# Designing a minibinder against transcription elongation factor GreAB

The target was the transcription elongation factor GreAB from a Verrucomicrobiales bacterium, or possibly one domain of it. The site lay on a set of strands and their adjoining loops, faced by helices 1 and 4 of a 92-residue minibinder.

Target sequence: MDKQDIFQQVLTRLQDQCSTMLQAAQSSHDAATGSESKSEGKYDTRGLEASYLASAQAEQYENLKQAIHNLNGFIVSNGDEISHVQPGNIVEVESGGYIQHYFLLPSGGGVSLDYEGQDIVTVTPDTPVYQAILGCDKGDLVEEQDLLILDIL

Starting binder: SQEIMRKIRKVFALMYKEFNRALAARGPQTDDLAEIIEEAFQAGLRRVGITEGEFQRMFDSLPPQQQAVVRYRAEKIYDIMMEKVARDRRAQ

Co-folded model of the target and the binder:
């Protein structure tokens, strides 16, 4: 498993999402401020709804930009002496009868990848699974998350 | 089937803990690794409260995909044990 390649795929997925959100935010803004949003009735809320969506989408866009910025400054090491789960590790677990990989990152959580047939999902410090597995060793049973640590990469 | 997987998972986790205890007691240079692993497995079964026969029936009742996960887990736990032995031997 090539951890640097996986990290780059995460960045690419986030950058693609960022581009999609920018286009969506621009489209909602245009709908909210365009002449086509003119009221057709006394209580027509279509212009207000479009304005709210544009604002929410713009906030999501800015949050995603910040997440990408934080990841660009993050160093993903191929450390040879991994004794316990640390930020930047990919943690292989068994839970619910299937194998999952958690990529512990400072930002950009919730990105799902299929890498060479392996399920990988990014998690951040504000998620319960990240907090529960941080500091664990290979072979640990994490009962609160019903998972077994199989490998730390 | 989720309860079966949970019990089997716990057997392996407890087996690893018992392996570490036995390895520490006998020292990393021991020739008895297969014996320690078997004893650790039996200790894991006892602590979960199931017999080896019950464990086998539980495993046999799993769909093939879940049996494959259990076998993969067993391989990873064995690898972790061997890595531990190798590291402890280097520290001697």
């Amino acid at each position: 498993m090539d951890k640097q390649d996986i990290f780059q795929q995460v960045l690419t997925r986030l950058q693609d999402q960022c581009s999609t959100m920018l286009q969506a935010a621009q489209s909602s803004h245009d709908a909210a401020t365009g002449s086509e949003s003119k009221s057709e009735g006394k209580y027509d809320t279509r212009g207000l709804e479009a304005s709210y969506l544009a604002s929410a989408q713009a906030e999501q866009y800015e949050n995603l930009k910040q997440a990408i910025h934080n990841l660009n400054g993050f160093i993903v090491s191929n450390g040879d002496e991994i004794s316990h789960v640390q930020p930047g590790n990919i943690v292989e677990v068994e839970s619910g009868g299937y194998i999952q990989h958690y990529f512990l990152l400072p930002s950009g959580g919730g990105v799902s990848l299929d890498y060479e047939g392996q399920d990988i999902v990014t998690v951040t410090p504000d998620t319960p699974v990240y907090q529960a597995i941080l500091g664990c060793d290979k072979g640990d049973l994490v009962e609160e998350q019903d998972l077994l640590i199989l490998d730390i990469l | 089937s989720q309860e079966i997987m949970r019990k089997i998972r716990k057997v392996f986790a407890l087996m690893y803990k018992e392996f570490n205890r036995a390895l520490a007691a006998r020292g990393p240079q021991t020739d008895d690794l297969a014996e320690i692993i078997e004893e650790a497995f039996q200790a894991g079964l006892r602590r979960v409260g199931i017999t080896e026969g019950e464990f086998q029936r539980m495993f046999d009742s799993l769909p093939p995909q879940q049996q494959a996960v259990v076998r993969y887990r067993a391989e990873k736990i064995y690898d972790i044990m061997m890595e531990k032995v190798a590291r402890d031997r280097r520290a001697q």

All structures and effects on binding described here were computed rather than measured. Each trial made one mutation in the template, meaning the best binder found up to that point, and was judged against it.

## Trial 1: position 83

The first mutation was E to L at position 83, in helix 4, where E83 formed a salt bridge with target K138. The variant was predicted to bind more weakly than the template and was set aside. It could not be placed on the target with confidence, but leucine has no charge to offer K138, which may explain the loss.

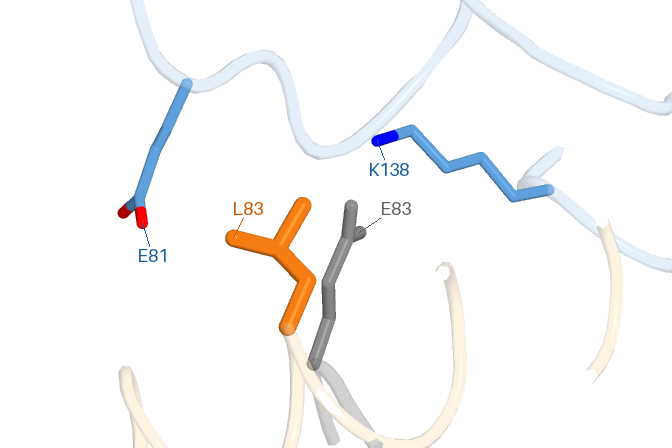
E to L at position 83 beside target E81 and K138, with the old side chain gray, the new one orange and target residues blue. Dashes in these pictures mark polar contacts in a single prediction; the text goes by what most predictions agree on, which may be fewer bonds.

## Trial 2: position 76

Binder K76, in helix 4, bridged target E92 and D151 and packed against L150. Under K to R at position 76, predicted affinity went down, and lysine stayed. No reliable pose emerged. Arginine keeps the charge, so its broader, flatter tip may have fitted less well between the two carboxylates.

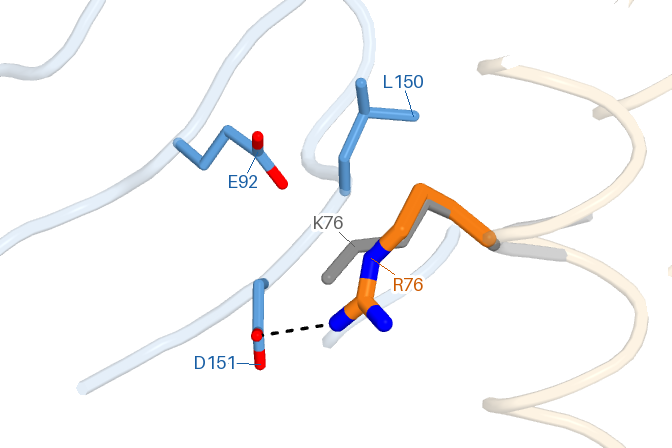
K to R at position 76, with target E92, L150 and D151.

## Trial 3: position 72

Y to E at position 72 replaced a helix 4 ring that lay against target E92, I99 and L150 and hydrogen-bonded to E92. Modelling suggested poorer binding, and the mutation was dropped. The pose was uncertain, but glutamate would plausibly both uncover the hydrophobic residues and repel E92.

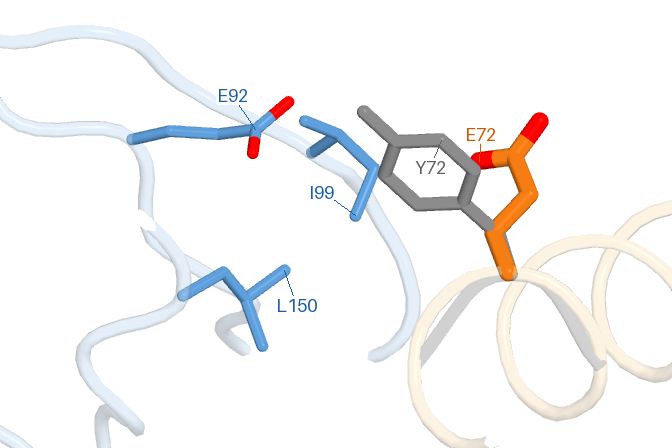
Y to E at position 72, overlaid on the template's pose, with target E92, I99 and L150.

## Trial 4: position 76

K to Y at position 76 put an aromatic ring in place of the lysine that touched target E92, D151 and L150. Weaker binding was expected of this variant, so the template stood. Its placement was unreliable. Tyrosine cannot form either salt bridge, and together with the arginine result this suggested that both charge and shape mattered here.

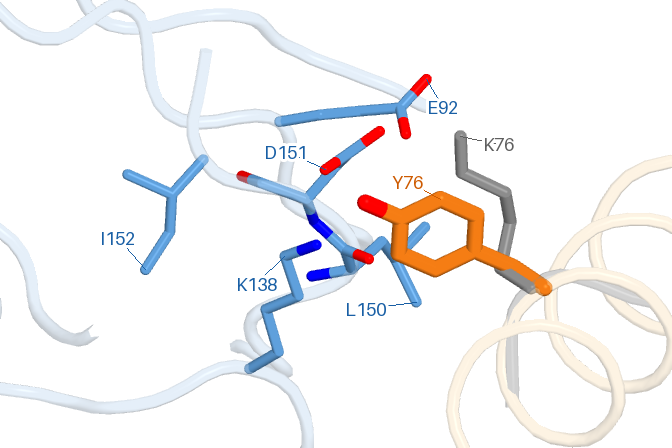
K to Y at position 76, overlaid on the template's pose, with target E92, K138, L150, D151 and I152.

## Trial 5: position 83

The glutamate paired with target K138 was changed again, this time by E to M at position 83. Computed affinity fell, and E83 was retained. There was no dependable pose to inspect. Methionine is more flexible than leucine but equally uncharged, so the missing salt bridge was the simplest explanation for both.

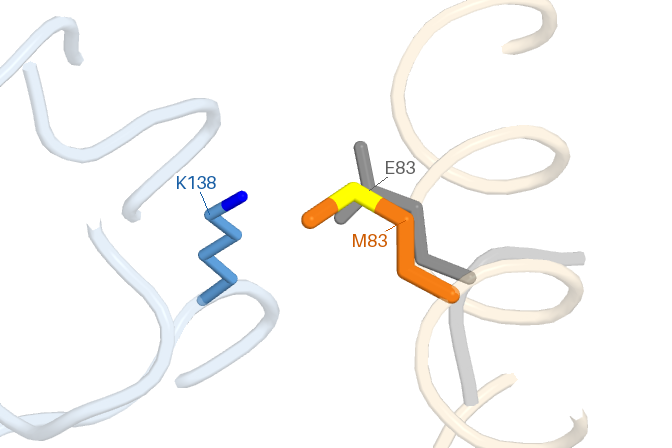
E to M at position 83, with target K138.

## Trial 6: position 77

I to V at position 77 trimmed one carbon from a helix 4 residue that only grazed target G139 and L148. The prediction pointed to poorer binding, and isoleucine stayed. Again the pose was uncertain. Such light contacts did not explain the result, and the starting interface may simply have been easy to upset.

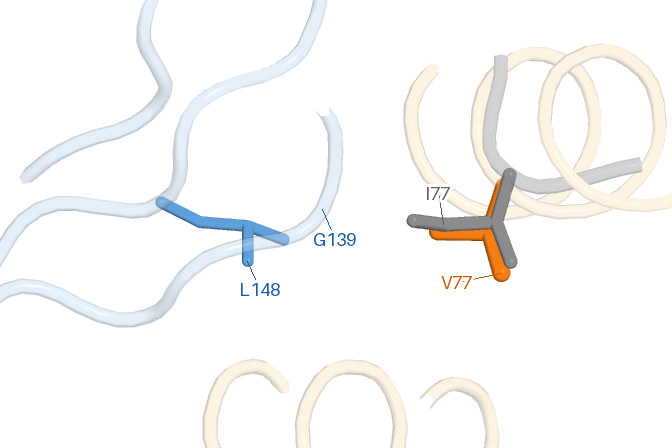
I to V at position 77, with target G139 and L148.

## Trial 7: position 16

In helix 1, binder Y16 rested on target G139. The variant with Y to W at position 16 was predicted to bind more weakly and was discarded. It had no trustworthy pose, though the larger ring may have been hard to accommodate against the target's backbone.

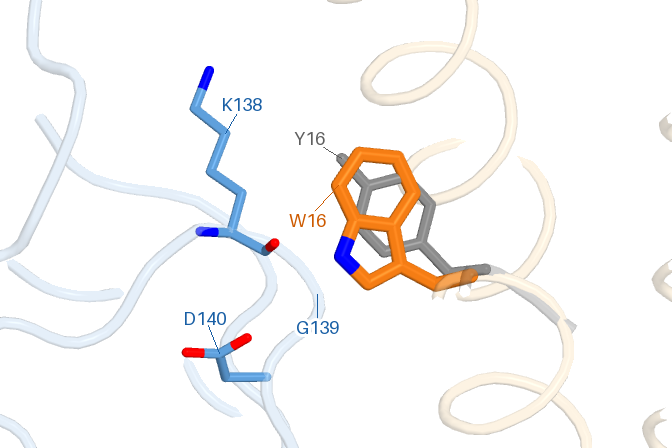
Y to W at position 16, with target K138, G139 and D140.

## Trial 8: position 13

Binder A13, in helix 1, packed against target L141. Under A to P at position 13, modelled affinity declined, and the template was unchanged. No convincing pose was found. Proline lacks the amide hydrogen that a helical hydrogen bond requires, so it probably distorted helix 1.

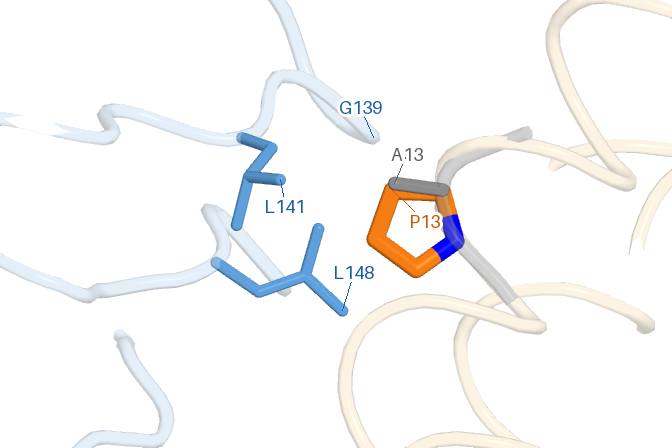
A to P at position 13, overlaid on the template's pose, with target G139, L141 and L148.

## Trial 9: position 16

Y to R at position 16 exchanged the ring lying on target G139 for a long, positively charged side chain. Modelling suggested far better binding, and this variant became the template. R16 still packed on G139, but it also hydrogen-bonded to that residue's backbone and formed a salt bridge with target D140. The gain probably came from engaging polar groups that tyrosine had left unused.

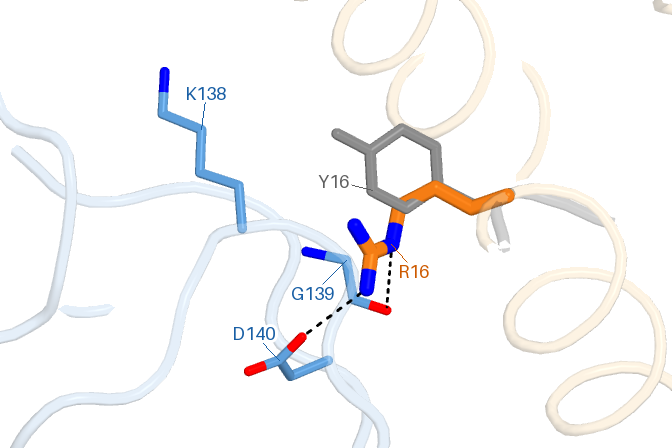
Y to R at position 16, with target K138, G139 and D140.

## Trial 10: position 9

R to E at position 9 reversed the charge of a helix 1 residue that bridged target E94 and D146 and packed against L141, L147 and L148. The variant was predicted to bind far more weakly and was rejected.

E9 touched E94 and hydrogen-bonded to the backbone of target G96, but it lay close to the like charges of E94 and D146. Binder Q2 lost its hold on G96, and R73 stopped packing on E94. Binder M5 now touched G96 and R6 paired with D146, yet these gains apparently could not offset the repulsion and the lost leucine contacts.

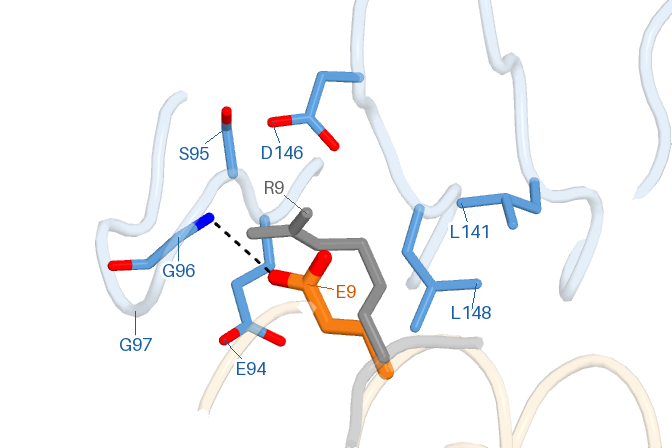
R to E at position 9, with target residues including E94, G96, L141, D146 and L148.

## Trial 11: position 37

I to T at position 37 altered a helix 2 residue that had no consistent contact with the target. Predicted affinity went up, and the mutation joined the template. T37 made no lasting contact either, so any benefit was presumably indirect, perhaps through the packing of the binder's own helices.

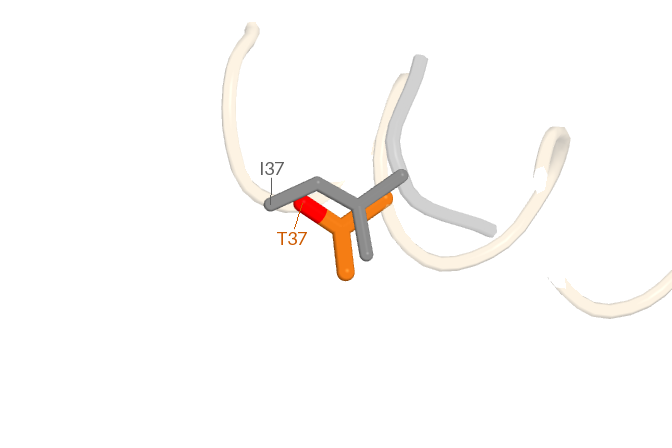
I to T at position 37, with no target residue near enough to draw.

## Trial 12: position 16

R to Y at position 16 restored the original residue in place of the arginine that engaged target G139 and D140. The calculation indicated far poorer binding, so R16 remained. Tyrosine packed on G139 but made neither the hydrogen bond nor the salt bridge, supporting the view that these accounted for arginine's advantage.

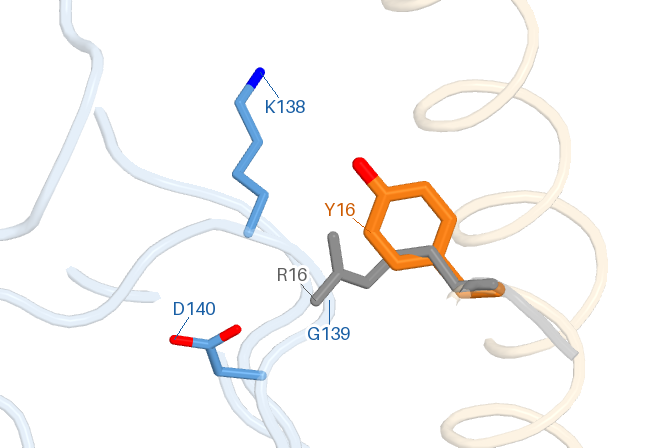
R to Y at position 16, with target K138, G139 and D140.

## Trial 13: position 13

A to G at position 13 removed the methyl group that touched target L141. Binding was expected to be on par with the template, which kept its alanine. G13 only brushed target G139, L141 and L148, while binder R9 added packing against D146. The methyl contact therefore seemed to contribute little.

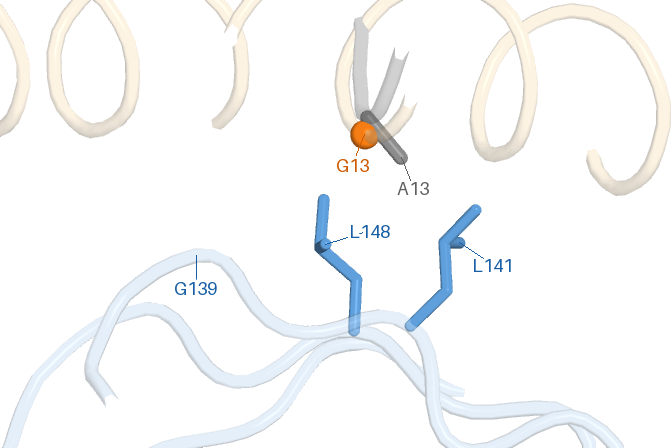
A to G at position 13, with target G139, L141 and L148.

## Trial 14: position 74

Binder A74 sat in helix 4 without regularly touching the target. Under A to Y at position 74, computed affinity rose, and the variant became the template. Y74 also stayed clear of the target, so contacts did not explain the gain. The ring may have steadied helix 4 within the binder.

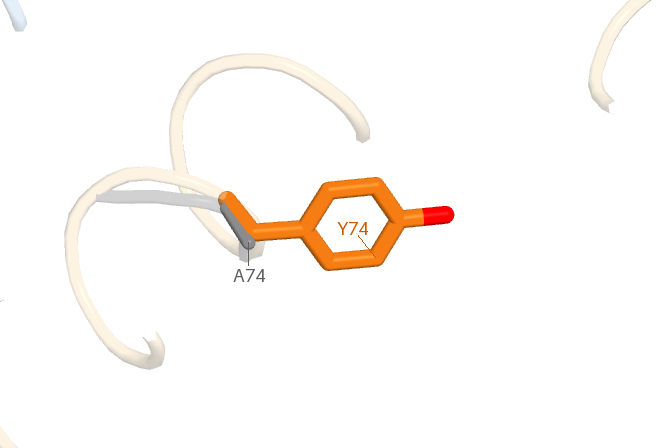
A to Y at position 74, with no target residue near enough to draw.

## Trial 15: position 16

In this template, R16 packed on target G139, paired with D140 and directed its hydrogen bond to the backbone of K138. Modelling of M in place of R at position 16 suggested far poorer binding, and arginine was kept. M16 retained only the G139 packing. A long, flexible side chain was apparently not enough without the charged, hydrogen-bonding tip.

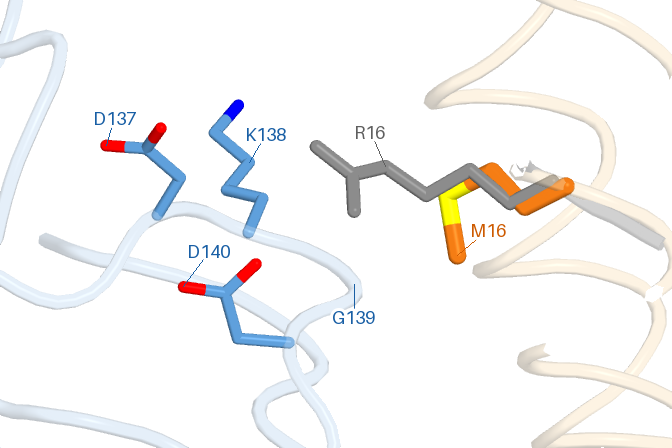
R to M at position 16, with target D137, K138, G139 and D140.

## Trial 16: position 73

R to T at position 73 shortened a helix 4 residue that formed a salt bridge with target E94 and packed against E94 and L148. The variant was predicted to bind more strongly and became the template. T73 only skimmed target E94, I99, L148 and L150, so its own contacts did not account for the gain. Binder R9 also paired with E94, and a second arginine there may have been redundant or crowded.

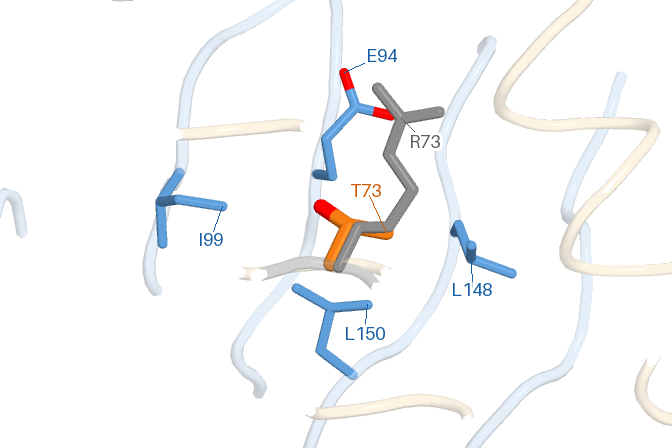
R to T at position 73, with target E94, I99, L148 and L150.

## Trial 17: position 13

A to E at position 13 introduced a charge where alanine touched target L141. Predicted affinity held steady, and the mutation was not carried forward. E13 still packed on L141, while binder K10 gained a salt bridge with target E143 and K76 packed against D151, with no clear net benefit. The position seemed tolerant of changes in size and charge, proline being the exception.

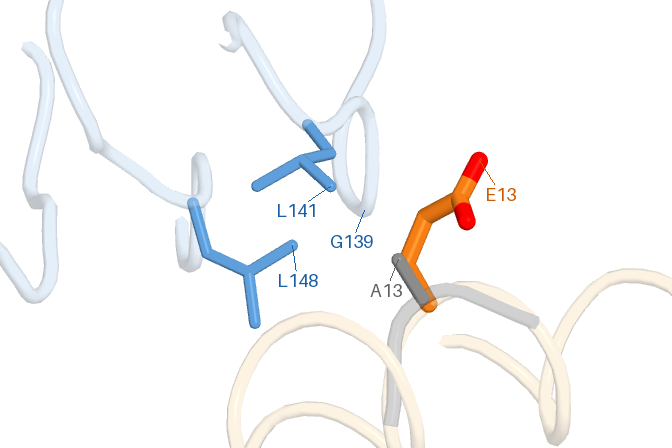
A to E at position 13, with target G139, L141 and L148.

## The final design

The best design carried four mutations: Y to R at position 16, I to T at position 37, R to T at position 73 and A to Y at position 74. It was predicted to bind far better than the starting binder, and its interface was modelled with confidence.

Final binder: SQEIMRKIRKVFALMRKEFNRALAARGPQTDDLAEITEEAFQAGLRRVGITEGEFQRMFDSLPPQQQAVVRYTYEKIYDIMMEKVARDRRAQ

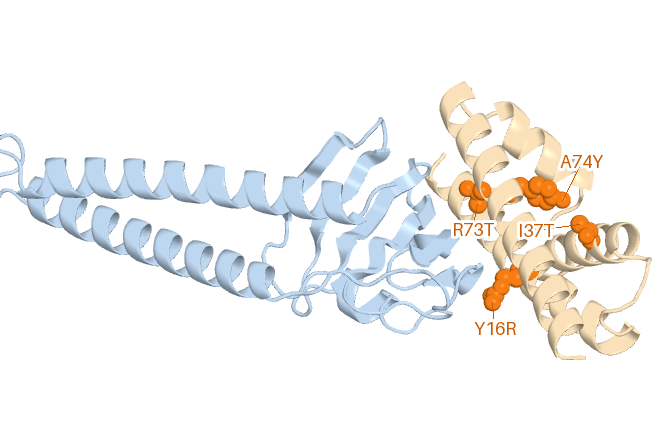
The final complex, with the target pale blue, the binder pale orange and the mutated side chains as orange spheres.

## What the target wants from a binder

The predictions favored long, basic side chains that reached the target's acidic residues while packing on the surface between them. On helix 1, R9 paired with target E94 and lay across L141, L147 and L148, and R16 engaged D140 and the nearby backbone. On helix 4, they favored K76 between target E92 and D151, Y72 over I99 and L150, an acidic E83 opposite K138, and isoleucine over valine at position 77. Binder Q2, M5, R6, V69 and I80 completed the interface but were never varied.

The predictions disfavored acids at positions 9 and 72, uncharged replacements at 16, 76 and 83, arginine at 76 and proline at 13. Several of these verdicts came from variants with uncertain poses, so their causes remained tentative. Position 13 otherwise accepted glycine or glutamate. Not every salt bridge was worth keeping, since threonine was preferred to arginine at position 73, and T37 and Y74 improved predicted binding from outside the interface.